Engineer: The target is the surface-adhesin protein E-like domain-containing protein from a Nitrospirota bacterium.

Target sequence: MTRLFLMVLLLLSSGPAYAEWVLVDANNSGETVYVDPDTIRGKGDLVKMWALYDFKTIQAVWDTSFLSRESQREYDCREERTRRLELTYFSGNMGSGTVVYSDADEQKWESVQAGSVGDALWKVACDKK

Starting binder: MSKEEFVKEFEKLGDKFLKAMEKLYELILKEGLFANDNDREMFKEAESVFKNRWKKVAEELKQ

Computed backbone of the complex, before any changes:
């Protein structure tokens, strides 16, 4: 009774829901990539998914500095292509702080590069389809 | 040159620069010269940020 009951209690003592971000990749350059599985939306061979890119060091694009970015990408599971639909830069880590840049300009389709982070993300999006 | 003509040339120059960035991206990618995947994605993001900021300046010049 005592030991089994304690193990069951430990298994039931989960805290409040945490962020939806699930780790996909971490590299030696200080970039960590997450996906939100709850954002995966499929329609035929096309899948949309949100990803978060988090950095140990400040990143800069032109005059804009950030510690994290979120993007929604569309994945073509048949043709192995991807395109970005939305981009947001955050001043803080893990989507915290302020929005310092955003756009919803859809990019052109491009092929998924084998062995890349984009390949890992494509597999997540298309294996869940 | 009129203000309208200047704005048209300004927009044209931005488009040429963006196209040059796109060509450079394709060349670097083809030759396998991106050091890592983050550098590749940041290059694509720089194209988007440039396009939107150039467009914003062009719109302000029209006022």
């Amino acid at each position: 009774m005592t030991r089994l009951f304690l193990m069951v209690l430990l298994l039931l003592s989960s805290g409040p829901a945490y962020a939806e971000w699930v780790l996909v990749d971490a590299n030696n350059s200080g970039e960590t990539v997450y996906v939100d599985p709850d954002t995966i939306r499929g329609k035929g061979d096309l899948v949309k998914m949100w990803a978060l890119y988090d950095f140990k060091t400040i990143q800069a694009v032109w005059d804009t500095s950030f510690l994290s970015r979120e993007s929604q990408r569309e994945y073509d599971c048949r043709e192995e292509r991807t395109r970005r639909l939305e981009l947001t830069y955050f001043s803080g880590n893990m989507g915290s702080g302020t929005v310092v840049y955003s756009d919803a300009d859809e990019q052109k389709w491009e092929s998924v590069q084998a062995g890349s982070v984009g390949d890992a993300l494509w597999k997540v999006a298309c294996d869940k389809k | 040159m009129s203000k309208e003509e200047f704005v048209k040339e300004f927009e044209k120059l931005g488009d040429k620069f963006l196209k040059a960035m796109e060509k450079l991206y394709e060349l670097i990618l083809k030759e396998g010269l991106f050091a890592n995947d983050n550098d590749r994605e940041m290059f694509k993001e720089a194209e988007s940020v440039f396009k939107n900021r150039w467009k914003k300046v062009a719109e302000e010049l029209k006022q």

Analyst: Every structure and outcome here is a computed prediction, not a laboratory measurement.

Engineer: Evaluate lysine in place of Asn38, which sits in the binder's second helix against the target's Glu31 and Phe55.

Analyst: Predicted affinity shows no discernible change, so the parent sequence stays. Lysine keeps both contacts, touches target Ser29 and hydrogen-bonds to Gln59, without evident benefit.

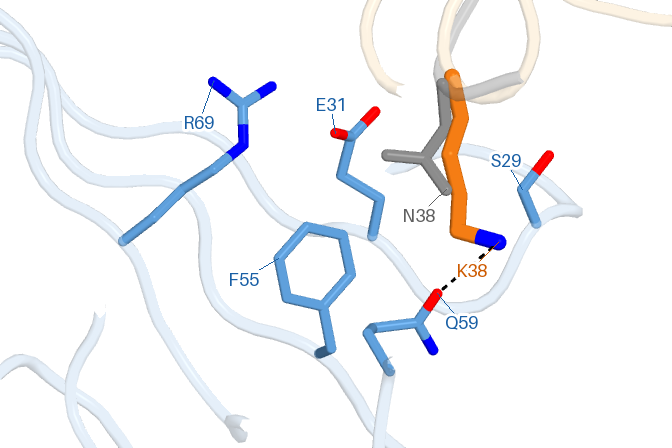
Lysine (orange) in place of Asn38 (gray), with target Ser29, Glu31, Phe55 and Gln59 in blue. These views use one predicted model apiece and draw its polar contacts as dashes; the text counts only contacts that most of the models share.

Engineer: Binder Glu45 touches target Leu87, salt-bridges to Arg69 and hydrogen-bonds to Tyr89. Arginine in its place: gain, loss or wash?

Analyst: A large predicted loss. No reliable binding arrangement emerges, probably because a positive charge now faces Arg69.

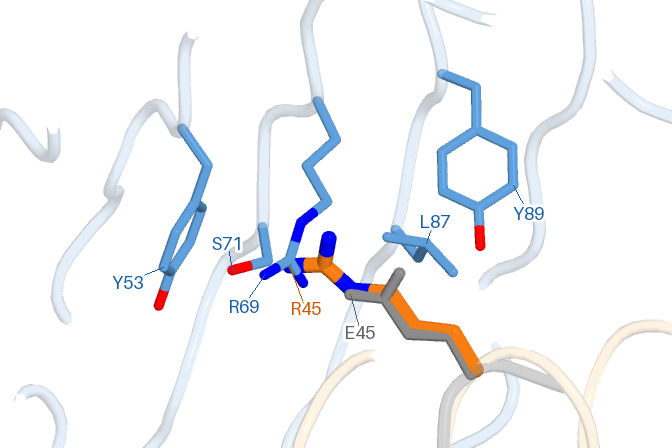
Arginine in place of Glu45, overlaid on the earlier pose with target Arg69, Leu87 and Tyr89.

Engineer: Binder Glu41 also pairs with target Arg69. Which way would lysine in its place move binding?

Analyst: Sharply downward, in the prediction. Again the binder cannot be placed with confidence, suggesting the same repulsion.

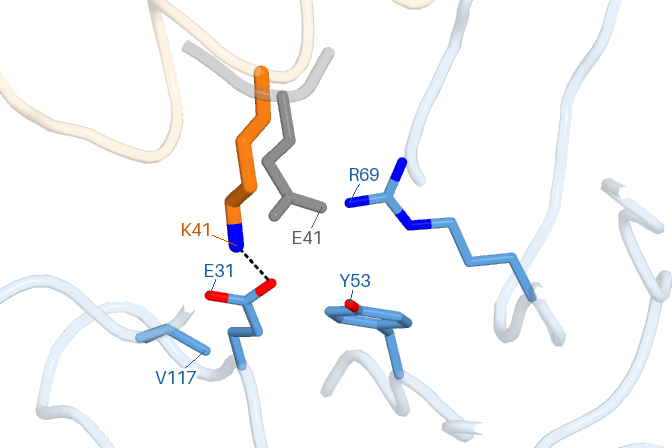
Lysine in place of Glu41, with target Tyr53 and Arg69.

Engineer: How would the binder fare with aspartate in place of Glu45, shortening that partner of target Arg69 and Tyr89?

Analyst: Likely better, and this becomes the parent sequence. Aspartate keeps both partners, touches target Val61 and adds a salt bridge to Arg84. The shorter acid seems well placed to serve both arginines.

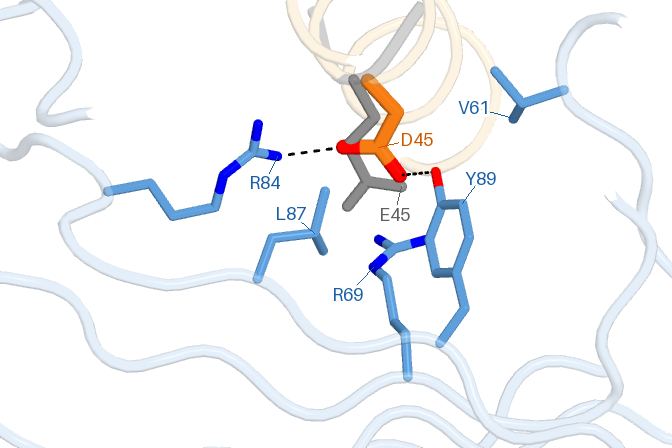
Aspartate in place of Glu45, with target Arg69, Arg84 and Tyr89.

Engineer: I need to at least match the parent sequence. Does glutamine in place of Asp45, which bridges those arginines, clear that bar?

Analyst: No, it is predicted to fall short. Glutamine still hydrogen-bonds to target Tyr89 but forms neither salt bridge, so charge appears to matter.

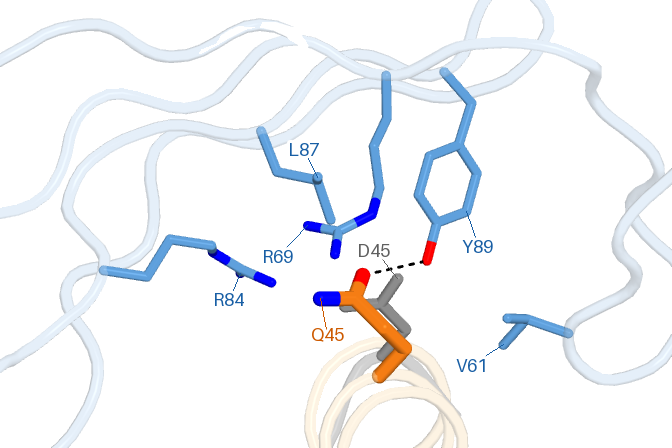
Glutamine in place of Asp45, with target Arg69, Arg84 and Tyr89.

Engineer: Ile28, in the binder's first helix, has no consistent target contact. Does leucine in its place weaken the interaction?

Analyst: No, the modelled interaction is essentially unaffected. Leucine makes no lasting contact either, and Ile28 stays.

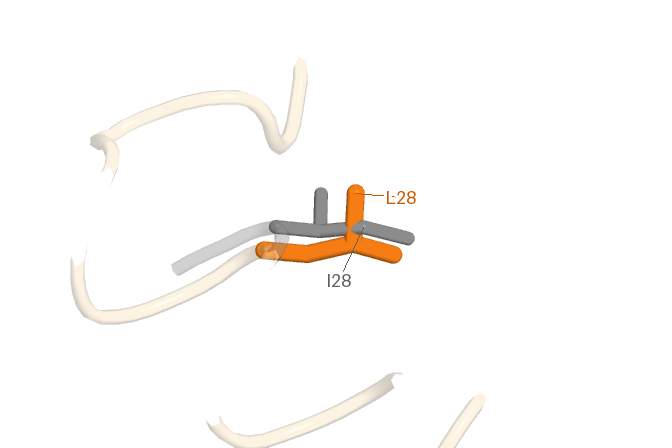
Leucine in place of Ile28, with no target residue close enough to show.

Engineer: Evaluate tyrosine in place of Phe50 together with valine in place of Asn52. Phe50 rests on target Trp62, while Asn52 hydrogen-bonds to target Tyr101, Asp103 and Asp105.

Analyst: Predicted affinity increases, and both mutations join the parent sequence. Tyrosine stays on Trp62, and valine lies against the two aspartates without those hydrogen bonds. Elsewhere, binder Glu22 gains a salt bridge to target Lys108. Neither mutation can take the credit alone.

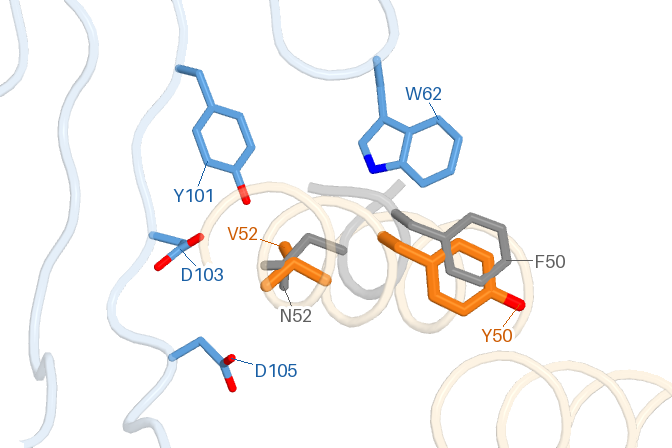
Tyrosine in place of Phe50 and valine in place of Asn52, with target Trp62, Tyr101, Asp103 and Asp105.

Engineer: This round puts histidine in place of Leu29, which touches target Gln113, and glutamate in place of Arg53, which bonds to target Asp63 and Thr64. Gain, loss or wash?

Analyst: A predicted loss. Histidine hydrogen-bonds to Gln113, while glutamate loses both partners and only grazes target Tyr101. An acid near Asp63 may be unfavorable, but either mutation could be responsible.

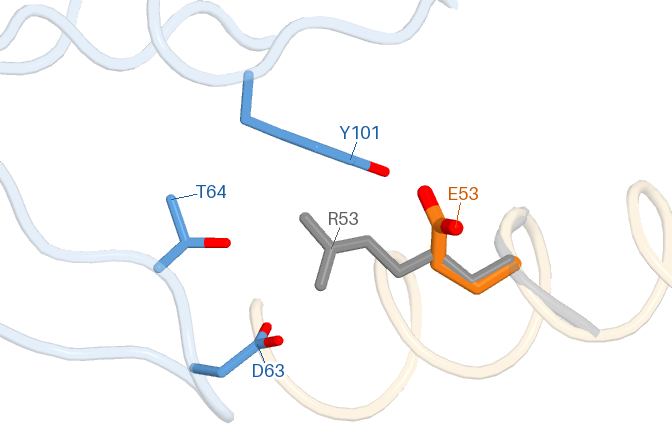
Glutamate in place of Arg53, with target Asp63, Thr64 and Tyr101.

Engineer: Binder Val49 nestles against target Val61, Trp62 and Tyr101. Where would alanine in its place move binding?

Analyst: Far downward, by prediction. Of those three, alanine reaches only Tyr101, probably leaving the hydrophobic patch underfilled.

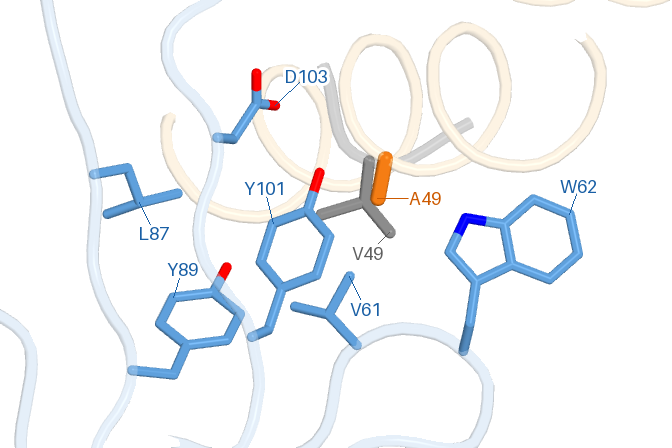
Alanine in place of Val49, with target Val61, Trp62 and Tyr101.

Engineer: How would the binder fare with glutamine in place of Arg53, the partner of target Asp63 and Thr64?

Analyst: Likely on par with the parent sequence, which stays. Glutamine loses both bonds and just brushes target Tyr101. Those bonds look dispensable, so their loss alone probably doesn't explain the histidine and glutamate result.

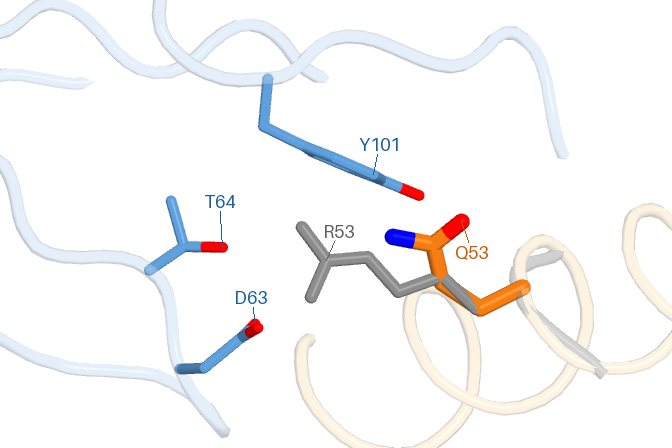
Glutamine in place of Arg53, with target Asp63, Thr64 and Tyr101.

Engineer: Does threonine in place of Val49, against target Val61, Trp62 and Tyr101, at least match the parent sequence?

Analyst: No, its predicted binding falls short. Threonine keeps Tyr101 and hydrogen-bonds to Trp62, but loses Val61. Since it is about valine's size, the site seems to prefer a nonpolar surface.

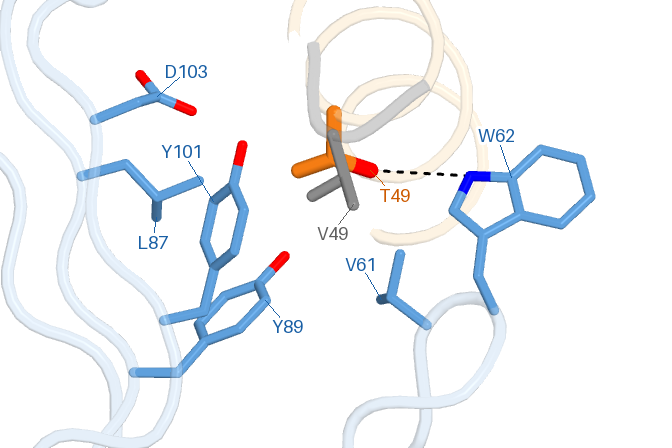
Threonine in place of Val49, with target Val61, Trp62 and Tyr101.

Engineer: Binder Asp45 bonds to target Arg69, Arg84 and Tyr89. Does leucine in its place weaken the interaction?

Analyst: Yes, the modelled interaction weakens greatly. Leucine contacts target Val61, Phe66, Tyr89 and Tyr101, but that packing apparently cannot replace the salt bridges and hydrogen bond.

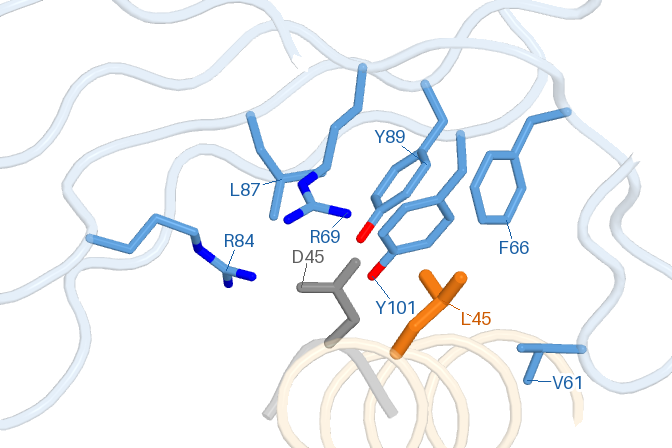
Leucine in place of Asp45, with target Val61, Phe66, Arg69, Arg84 and Tyr89.

Engineer: Evaluate lysine in place of Val49, on the target's Val61, Trp62 and Tyr101 patch.

Analyst: Predicted affinity drops steeply, and no dependable complex emerges. A long, charged side chain probably fits poorly among these hydrophobic groups.

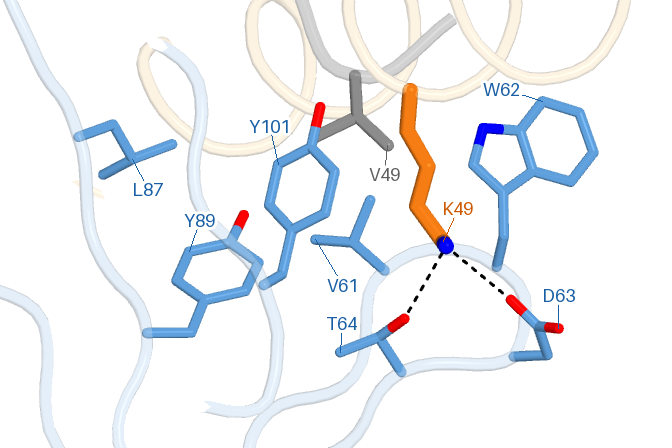
Lysine in place of Val49, with target Val61, Trp62 and Tyr101.

Engineer: Leucine in place of Arg40, which salt-bridges to target Glu110: gain, loss or wash?

Analyst: A computed loss. Leucine finds no stable partner, so the missing charge pair is the likely cause.

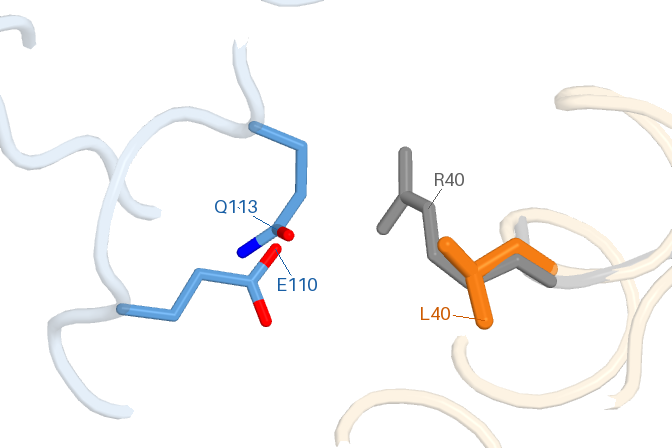
Leucine in place of Arg40, with target Glu110 and Gln113.

Engineer: Binder Lys44 lies against target Gln107 and shares a backbone hydrogen bond with it. Which way would serine in its place move binding?

Analyst: Downward, as modelled. Serine keeps that bond and adds another to Gln107, but loses the packing, which may be what lysine's long chain contributes.

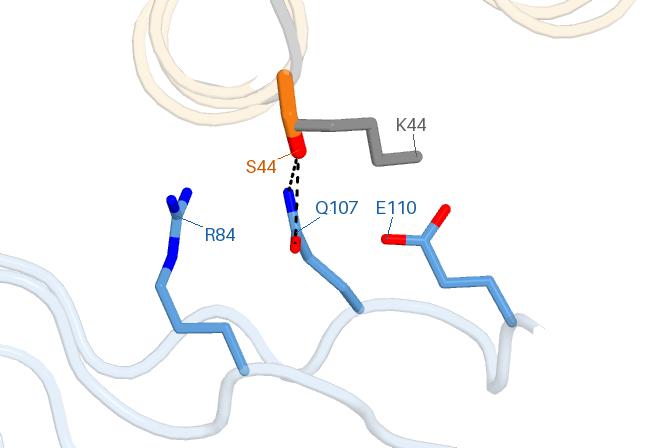
Serine in place of Lys44, with target Arg84, Gln107 and Glu110.

Engineer: How would the current parent sequence fare with glutamine in place of Asp45, still bonded to target Arg69, Arg84 and Tyr89?

Analyst: Likely worse, as before. The Tyr89 bond survives but both salt bridges go, and new charge pairs elsewhere apparently don't compensate.

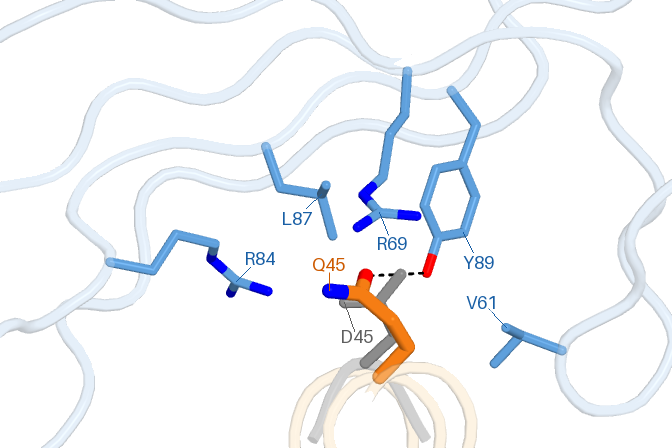
Glutamine in place of Asp45, with target Arg69, Arg84 and Tyr89.

Engineer: Binder Glu41 now pairs with target Arg73. Is methionine in its place at least as good?

Analyst: Yes, it is predicted to surpass the parent sequence and is carried forward. Methionine lies against target Tyr53 and Arg69, while binder Met42 gains contacts with target Phe55 and Gln59. Packing seems worth more here than an acid, so lysine's earlier trouble was probably its positive charge.

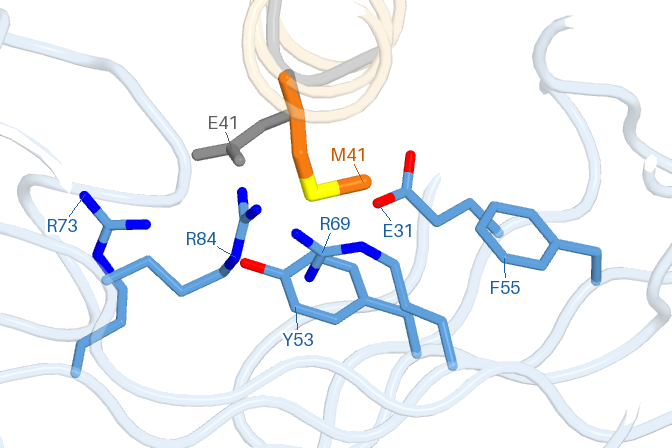
Methionine in place of Glu41, with target Tyr53, Arg69 and Arg73.

Engineer: Binder Asp45 bridges target Arg69 and Arg84, and binder Ala46 meets target Trp62 through packing and a backbone hydrogen bond. Does alanine in place of Asp45, with methionine in place of Ala46, weaken the interaction?

Analyst: Yes, severely in the prediction, which gives no trustworthy placement. Removing the acid probably hurts, and methionine may crowd Trp62, but this round cannot separate the two.

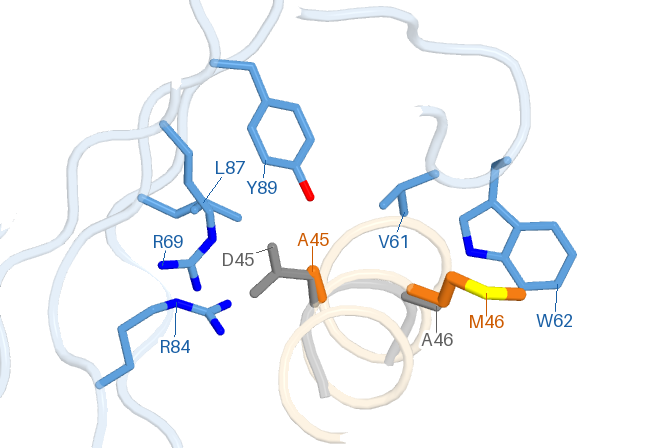
Alanine in place of Asp45 and methionine in place of Ala46, overlaid on the earlier pose with target Trp62, Arg69 and Arg84.

Engineer: Evaluate glutamate in place of Asp45, which touches target Val61 and Leu87 and bonds to Arg69, Arg84 and Tyr89.

Analyst: Predicted affinity decreases sharply. Glutamate keeps those bonds but loses Val61, as does binder Met42, and binder Met41 leaves target Tyr53 and Arg69. The longer acid may disturb the neighboring packing.

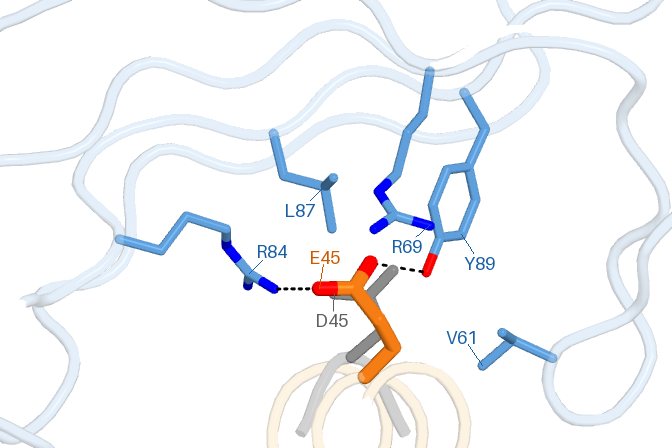
Glutamate in place of Asp45, with target Val61, Arg69, Arg84 and Tyr89.

Engineer: Which design is best overall?

Analyst: The one carrying Met41, Asp45, Tyr50 and Val52. It is predicted to bind far better than the start, with a confidently modelled interface.

Its sequence: MSKEEFVKEFEKLGDKFLKAMEKLYELILKEGLFANDNDRMMFKDAESVYKVRWKKVAEELKQ

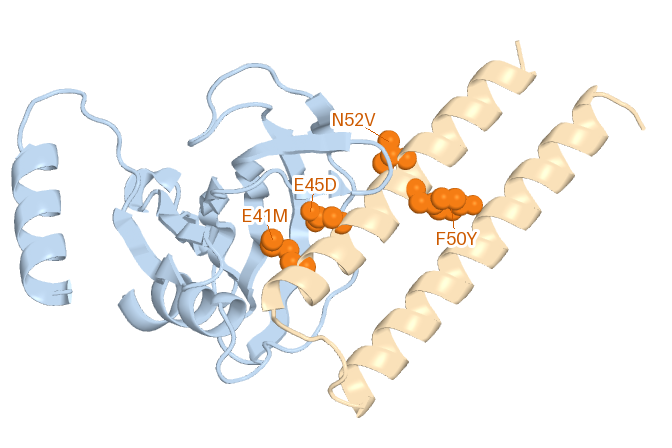
The final complex, with the target pale blue, the binder pale orange and the mutated side chains as orange spheres.

Engineer: What does this target want from a binder?

Analyst: The predictions favor an interface carried mainly by the binder's second helix. Position 45 wants aspartate, a short acid meeting target Arg69, Arg84 and Tyr89. Position 49 wants a compact hydrophobic side chain, with valine the best tried against target Val61, Trp62 and Tyr101.

They also favor methionine's packing at binder position 41, arginine at 40 facing target Glu110, and lysine at 44 along target Gln107. Binder Tyr50 and Val52 are supported only as a pair, while positions 28, 38 and 53 each tolerate the one mutation tried alone.

Avoid positive charge at binder position 41 or 45, a neutral residue or longer acid at 45, and a smaller, polar or charged residue at 49.